User: The target is the sulfur carrier subunit of molybdopterin synthase from Alphaproteobacteria, and the binder is a nanobody. What is the site like?

Target sequence: MRIRYFARIREQVGIAQEDVALPQNLSTIGDFVDWLEARGDNFARALADRNAVRVAVDQLHREHDEALDPKALEIALFPPMTGG

Starting nanobody: QVQLQESGGGLVQAGGSLRLSCAASGNISSLYLMGWYRQAPGKERELVASILVFGYAEYADSVKGRFTISRDNAKNTVYLQMNSLKPEDTAVYYCAATENDDIDDKISDEDVYDYWGQGTQVTVSS

This is the structural model for those sequences.
């Protein structure tokens, strides 16, 4: 499964994309973001404000409380389009 | 290297509907952001709506609830469904797009868009 990072999130994480194997215990989009945040200091800084992190699964924006599709091929993280 | 072509404009009575389309062509990698702007005579051009490749959309307050932006990524095409049209919606409507995926928090800033269409006239009569 591929993770892609956009804009400010890409800058703070330090890479544009990576291929990963997800833990089997991730139920929601929020659980996935929690898992990413725990990977290191750059991830923790990039993902600290959940209101500033948007997630897309297979090019479709999803809310953090939605279920994570276990067959997802790509997950993208991007900031909101407005400052608020 | 990317060309945008609007269609679907015209004359409509107040309360009516129109659907605008904008097709992108040329040497396209990925259009990260597409949007619609409008310019009425004697006024500055203003954002109407914008949409990310991920389907995340923003709207001007003046059109919320009446207009819907959507896109078909396979066709590199963006749409604007305009319902409950008012005479104050009369303007030239411009399609805009960028491939730059390093932008954030600036969707109302015209400078983020690299490509612009020629515009299509929408006229709403009372």
């Amino acid at each position: 499964m591929r993770i892609r990072y956009f804009a400010r999130i890409r800058e703070q994480v330090g890479i544009a994309q990576e291929d990963v194997a997800l833990p089997q215990n991730l139920s929601t989009i929020g659980d996935f973001v929690d898992w990413l945040e725990a990977r290191g200091d750059n991830f923790a800084r990039a993902l600290a404000d959940r209101n500033a992190v948007r997630v897309a699964v297979d090019q479709l924006h999803r809310e953090h409380d939605e279920a994570l599709d276990p067959k997802a091929l790509e997950i993208a993280l991007f900031p909101p389009m407005t400052g608020g | 290297q990317v060309q945008l072509q609007e269609s679907g404009g015209g004359l409509v009575q107040a309360g009516g509907s129109l659907r605008l389309s904008c097709a992108a062509s040329g040497n396209i990698s990925s259009l990260y952001l597409m949007g619609w702007y409008r310019q009425a005579p004697g006024k500055e051009r203003e954002l109407v709506a914008s949409i990310l490749v991920f389907g995340y959309a923003e709207y001007a307050d003046s059109v919320k609830g009446r207009f819907t932006i959507s896109r078909d990524n396979a066709k590199n095409t963006v749409y604007l469904q305009m319902n409950s049209l008012k005479p104050e919606d009369t303007a030239v409507y411009y399609c805009a797009a960028t491939e730059n995926d390093d932008i954030d928090d600036k969707i109302s800033d015209e400078d983020v868009y690299d490509y612009w269409g020629q515009g299509t006239q929408v006229t709403v009569s009372s």

Expert: It combines a hydrophobic patch around target Phe6 and Phe78, a charged helix bearing Arg10 and Glu11, and the tail from Pro79 to Gly84. Every structure and binding outcome discussed here is computed, not measured. Numbering runs sequentially along each chain, without an antibody scheme.

User: What does the substitution V53L in CDR2 do?

Expert: It gives a predicted loss. Binder Val53 only grazes target Gln59, which doesn't explain why the leucine candidate has no reliable pose.

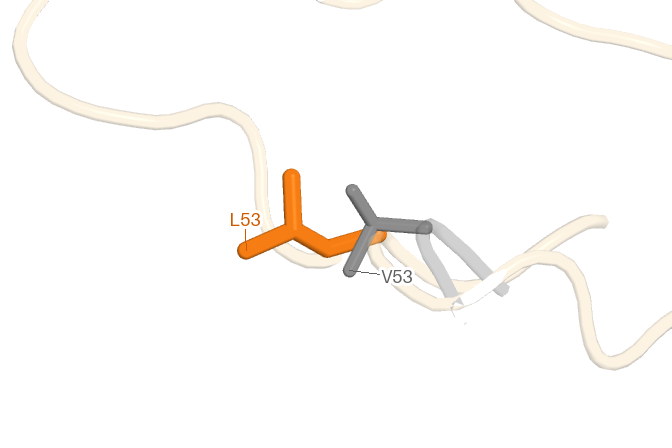
V53L, with the old side chain gray and the new orange; target residues, blue in close-ups, are too distant to appear here. In every panel, a dashed line is a polar contact in that particular model; some don't hold up in repeat predictions, and the text doesn't count them.

User: And F54S in CDR2 with D104V in CDR3?

Expert: This candidate is predicted to bind far worse. Binder Phe54 lies against target Phe6, Ala56, Ala76 and Phe78, with a backbone hydrogen bond to His61, while binder Asp104 touches target Pro79. The pose becomes uncertain, plausibly because serine cannot cover that patch, though either substitution could be responsible.

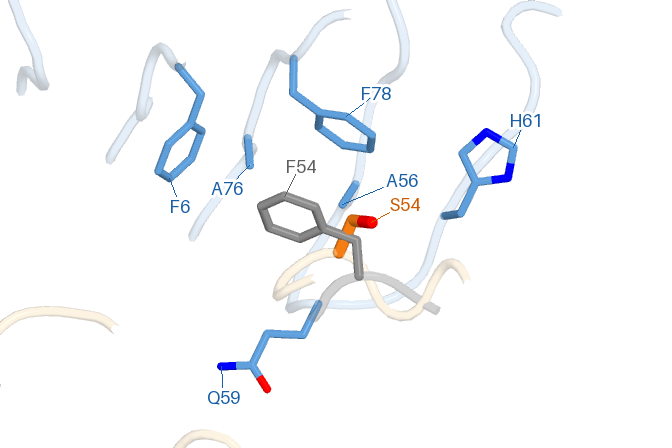
F54S beside target Phe6, Ala56, His61, Ala76 and Phe78.

User: What about D101T in CDR3?

Expert: A predicted loss. Binder Asp101 touches target Phe6, hydrogen-bonds to Ala7 and forms a salt bridge with Arg10. Threonine removes the charge, which may be why no dependable pose emerges.

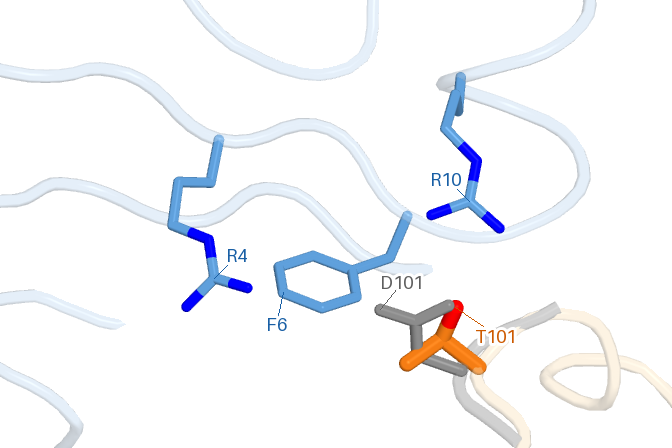
D101T overlaid on the earlier pose, with target Arg4, Phe6 and Arg10.

User: How does D105H, in the same loop, fare?

Expert: It brings a predicted gain and becomes the working design. Binder Asp105 only skims the tail. Histidine nestles against target Ala7, Phe78, Pro79 and Met81 and hydrogen-bonds to the backbones of Pro79 and Thr82. A ring probably suits these nonpolar neighbours better than a carboxylate. Binder Tyr56 also gains contacts with target Arg54 and Pro80, while binder Asp101 loses its bond to target Ala7.

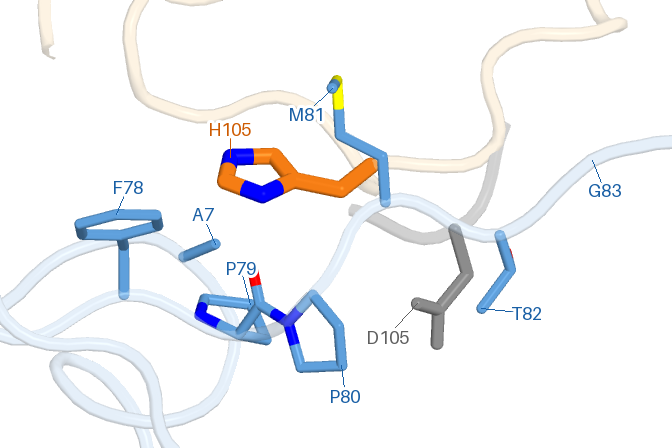
D105H among target Ala7, Phe78, Pro79, Met81 and Thr82.

User: And K106W next door?

Expert: It is predicted to bind worse, so lysine stays. Both side chains merely brush target Thr82, leaving the large ring little to do in this pose. Binder Asp101 loses a salt bridge to target Arg4, and binder His105 leaves target Phe78, though neither shift is clearly the cause.

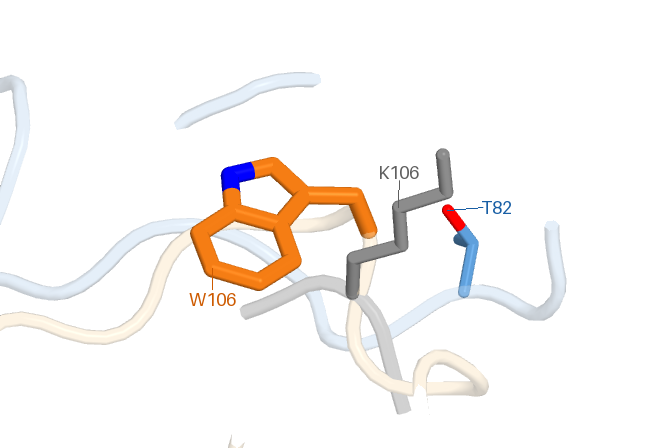
K106W near target Thr82.

User: What happens with Y56V in CDR2?

Expert: There is a predicted gain, and valine joins the working design. Binder Tyr56 hydrogen-bonds to target Arg54 and touches His61, Phe78, Pro80 and Met81. Valine keeps only His61 and Phe78. A compact hydrophobic group seems sufficient, but the contacts don't explain the improvement.

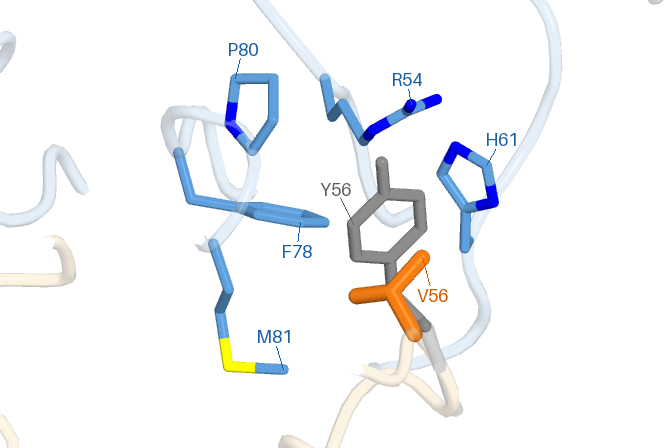
Y56V with target Arg54, His61, Phe78, Pro80 and Met81.

User: What about nearby L52I?

Expert: That is a predicted loss. Both isomers contact target Phe78 and Met81, but binder His105 loses its contact with Phe78. Branching closer to the backbone may disturb the local fit.

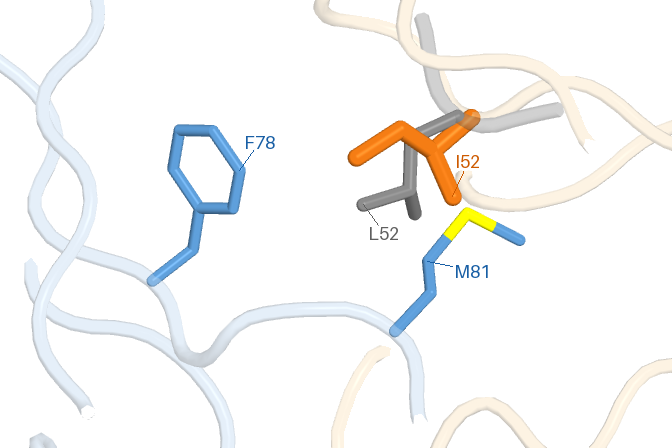
L52I beside target Phe78 and Met81.

User: And I107P in CDR3?

Expert: The candidate is predicted to bind worse. Binder Ile107 grazes target Thr82 and Gly83, whereas proline rests on Met81. Binder Asn73 gains a hydrogen bond to target Gln59, but binder His105 loses its hold on target Phe78 and Pro79. Proline restricts the backbone and may reshape the loop.

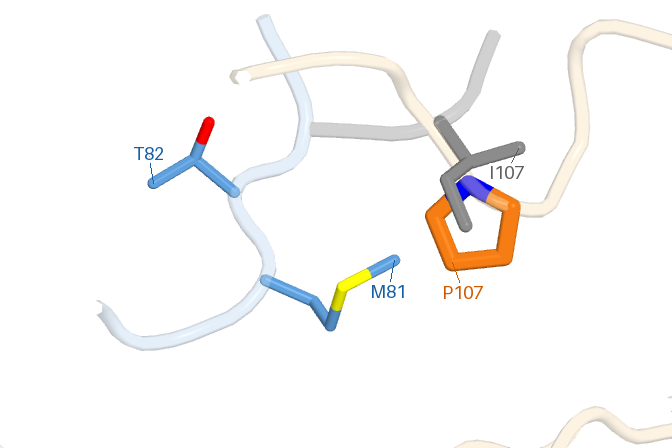
I107P near target Met81 and Thr82, with the old binder overlaid on the new pose.

User: What does F54L do?

Expert: It causes a large predicted loss. The binder's phenyl ring sits against target Phe6 and Phe78, and with leucine the complex cannot be placed reliably. Hydrophobicity alone appears insufficient, so the ring's size and flatness probably matter.

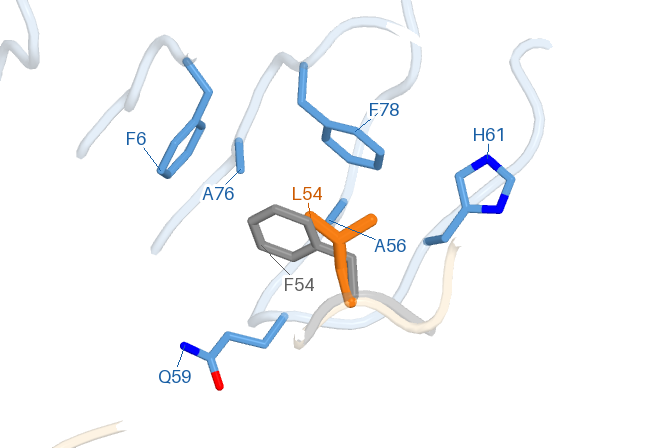
F54L overlaid on the earlier pose, with target Phe6, Ala56, Ala76 and Phe78.

User: How about Y32I in CDR1?

Expert: It is predicted to bind far worse. Binder Tyr32 leans on target Phe6, and isoleucine yields no convincing pose. A branched aliphatic group may be unable to replace that aromatic contact.

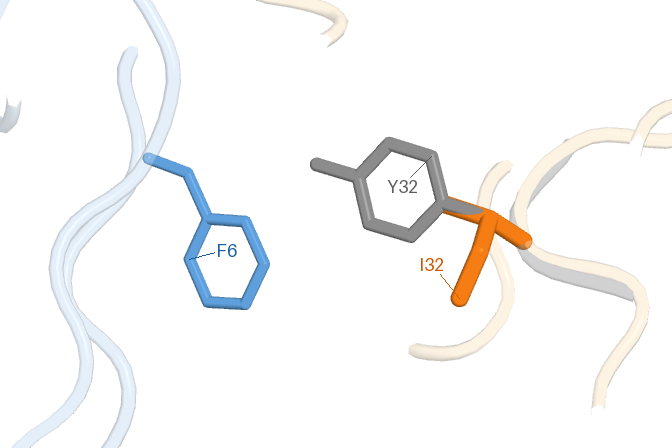
Y32I overlaid on the earlier pose beside target Phe6.

User: What if K106W and I107P come together?

Expert: The pair gives a predicted gain, and both enter the working design. Where lysine hardly reached the tail, binder Trp106 lies against target Met81 and Gly83 and makes a backbone hydrogen bond with Thr82. Binder Pro107 has no lasting contact, so it may shape the loop to present the ring. Binder Glu58, Asn73 and Ile103 also gain contacts with target Gly84, Gln59 and Met81, respectively. Each substitution alone is a predicted loss, so the benefit depends on their combination.

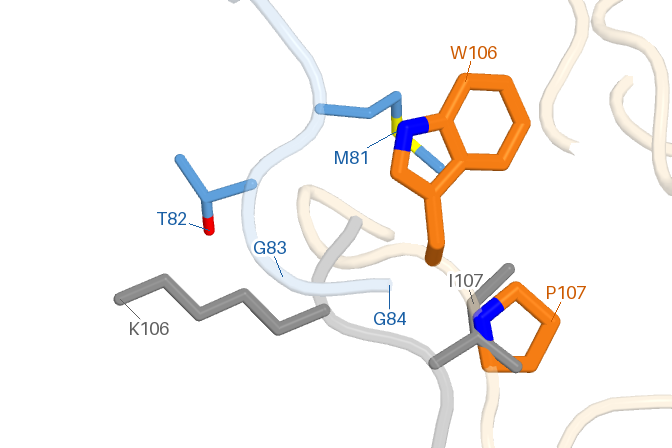
K106W and I107P along target Met81 to Gly84, with the old binder overlaid on the new pose.

User: And Y32L with F54N?

Expert: The predicted loss is large. Both binder rings that meet target Phe6 disappear, and no trustworthy pose remains. This fits a need for aromatic packing, although the two effects cannot be separated.

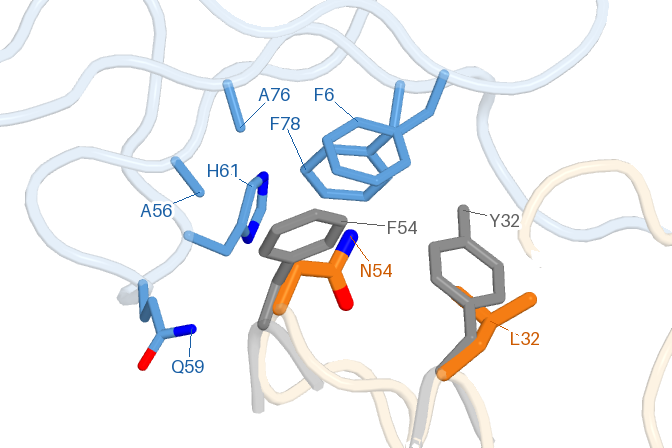
Y32L and F54N overlaid on the earlier pose, with target Phe6, His61 and Phe78.

User: What about F54H?

Expert: Histidine is predicted to bind far worse, leaving the pose unresolved. It keeps a flat ring, but one smaller and more polar than phenylalanine's, probably a poor match for target Phe6, Ala56, Ala76 and Phe78.

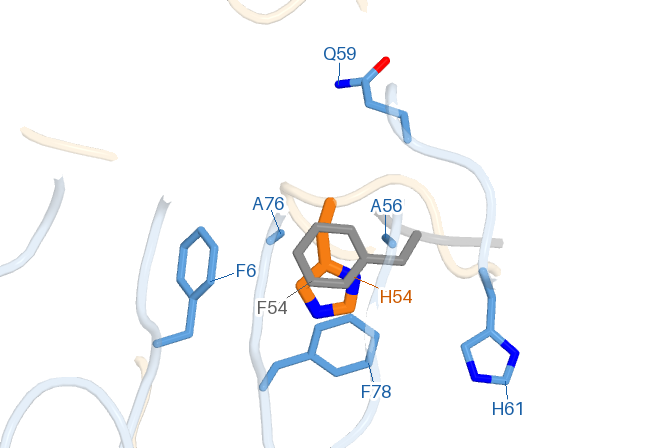
F54H among target Phe6, Ala56, Ala76 and Phe78.

User: How does E58N in CDR2 fare?

Expert: It is predicted to bind better and is carried forward. Binder Glu58 touches target Gly84, while asparagine scarcely reaches it. Removing a negative charge near the target's terminal carboxylate might help, but the contacts alone don't account for the gain.

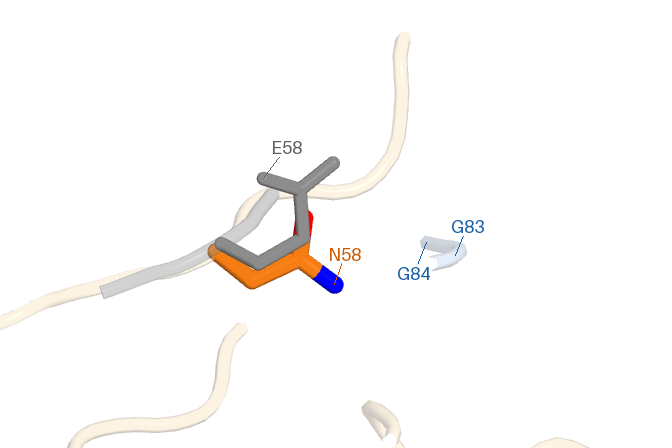
E58N near target Gly83 and Gly84.

User: And D101Y?

Expert: A large predicted loss follows. Binder Tyr101 touches target Phe6 and Arg10 and hydrogen-bonds to Ala7 and Arg10, but aspartate's salt bridge is gone. Together with the threonine result, this suggests that charge matters more here than added contacts.

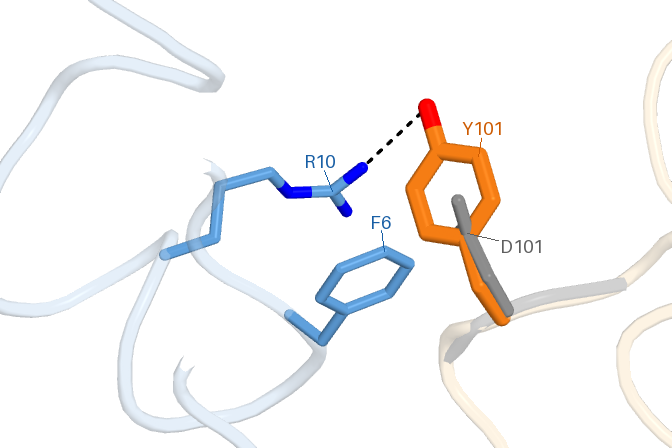
D101Y beside target Phe6 and Arg10.

User: What does W106Y do?

Expert: It is predicted to bind worse. Tyrosine keeps the contact with target Met81 and the backbone bond to Thr82, but loses Gly83 and Gly84. Tryptophan's broader ring probably covers these glycines better.

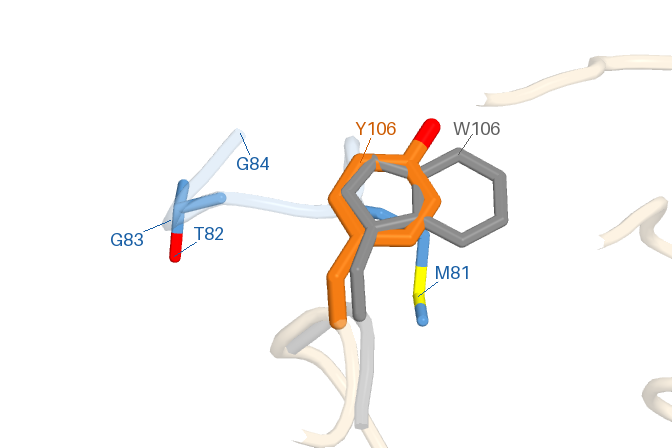
W106Y along target Met81, Thr82, Gly83 and Gly84.

User: And Y32R with D104Y?

Expert: That candidate shows a large predicted loss. In the working design, binder Tyr32 meets target Phe6 and binder Asp104 hydrogen-bonds through its backbone to target Thr82. With both replaced, the pose is uncertain. Losing the aromatic contact may contribute, but neither substitution is isolated.

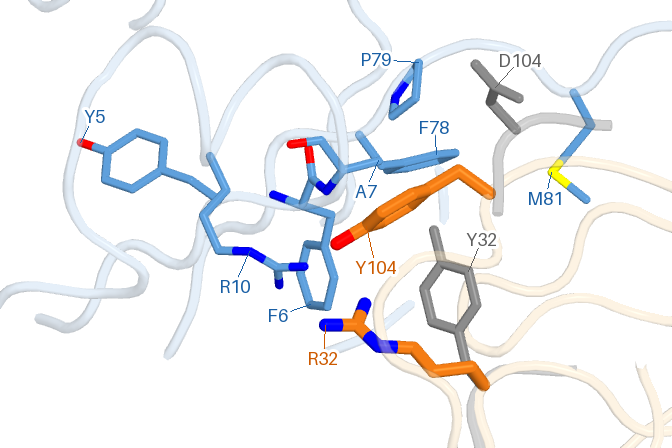
Y32R and D104Y overlaid on the earlier pose, with target Phe6, Arg10, Pro79 and Met81.

User: Which design is best overall?

Expert: The one carrying Y56V, E58N, D105H, K106W and I107P. It is predicted to bind far better than the start, with a confidently modelled interface.

Final sequence: QVQLQESGGGLVQAGGSLRLSCAASGNISSLYLMGWYRQAPGKERELVASILVFGVANYADSVKGRFTISRDNAKNTVYLQMNSLKPEDTAVYYCAATENDDIDHWPSDEDVYDYWGQGTQVTVSS

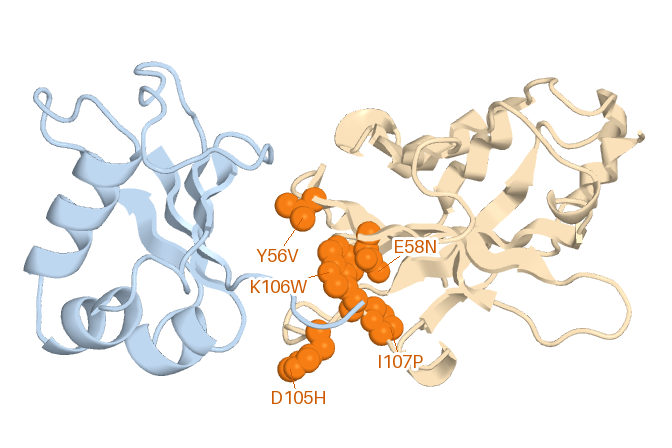
The final complex, with the target pale blue, the binder pale orange and side chains that differ from the start as orange spheres.

User: What does this target want from a binder?

Expert: On the patch around target Phe6 and Phe78, the predictions favor aromatic rings at binder Tyr32 and Phe54, supported by Leu52 and a compact Val56. Target Arg10 pairs with the binder's acidic Asp101 and Asp102, although Asp102 also sits near the like charge of target Glu11.

Along the target's tail, they favor binder His105, which ends up hydrogen-bonded to target Thr82, a broad Trp106 paired with Pro107, and a neutral Asn58. Backbone bonds from binder Asp104 and Trp106 also hold target Thr82.

They argue against replacing binder Phe54 or Tyr32, neutralizing Asp101, shrinking Trp106, or introducing Trp106 or Pro107 alone. Even the conservative L52I and V53L are predicted losses.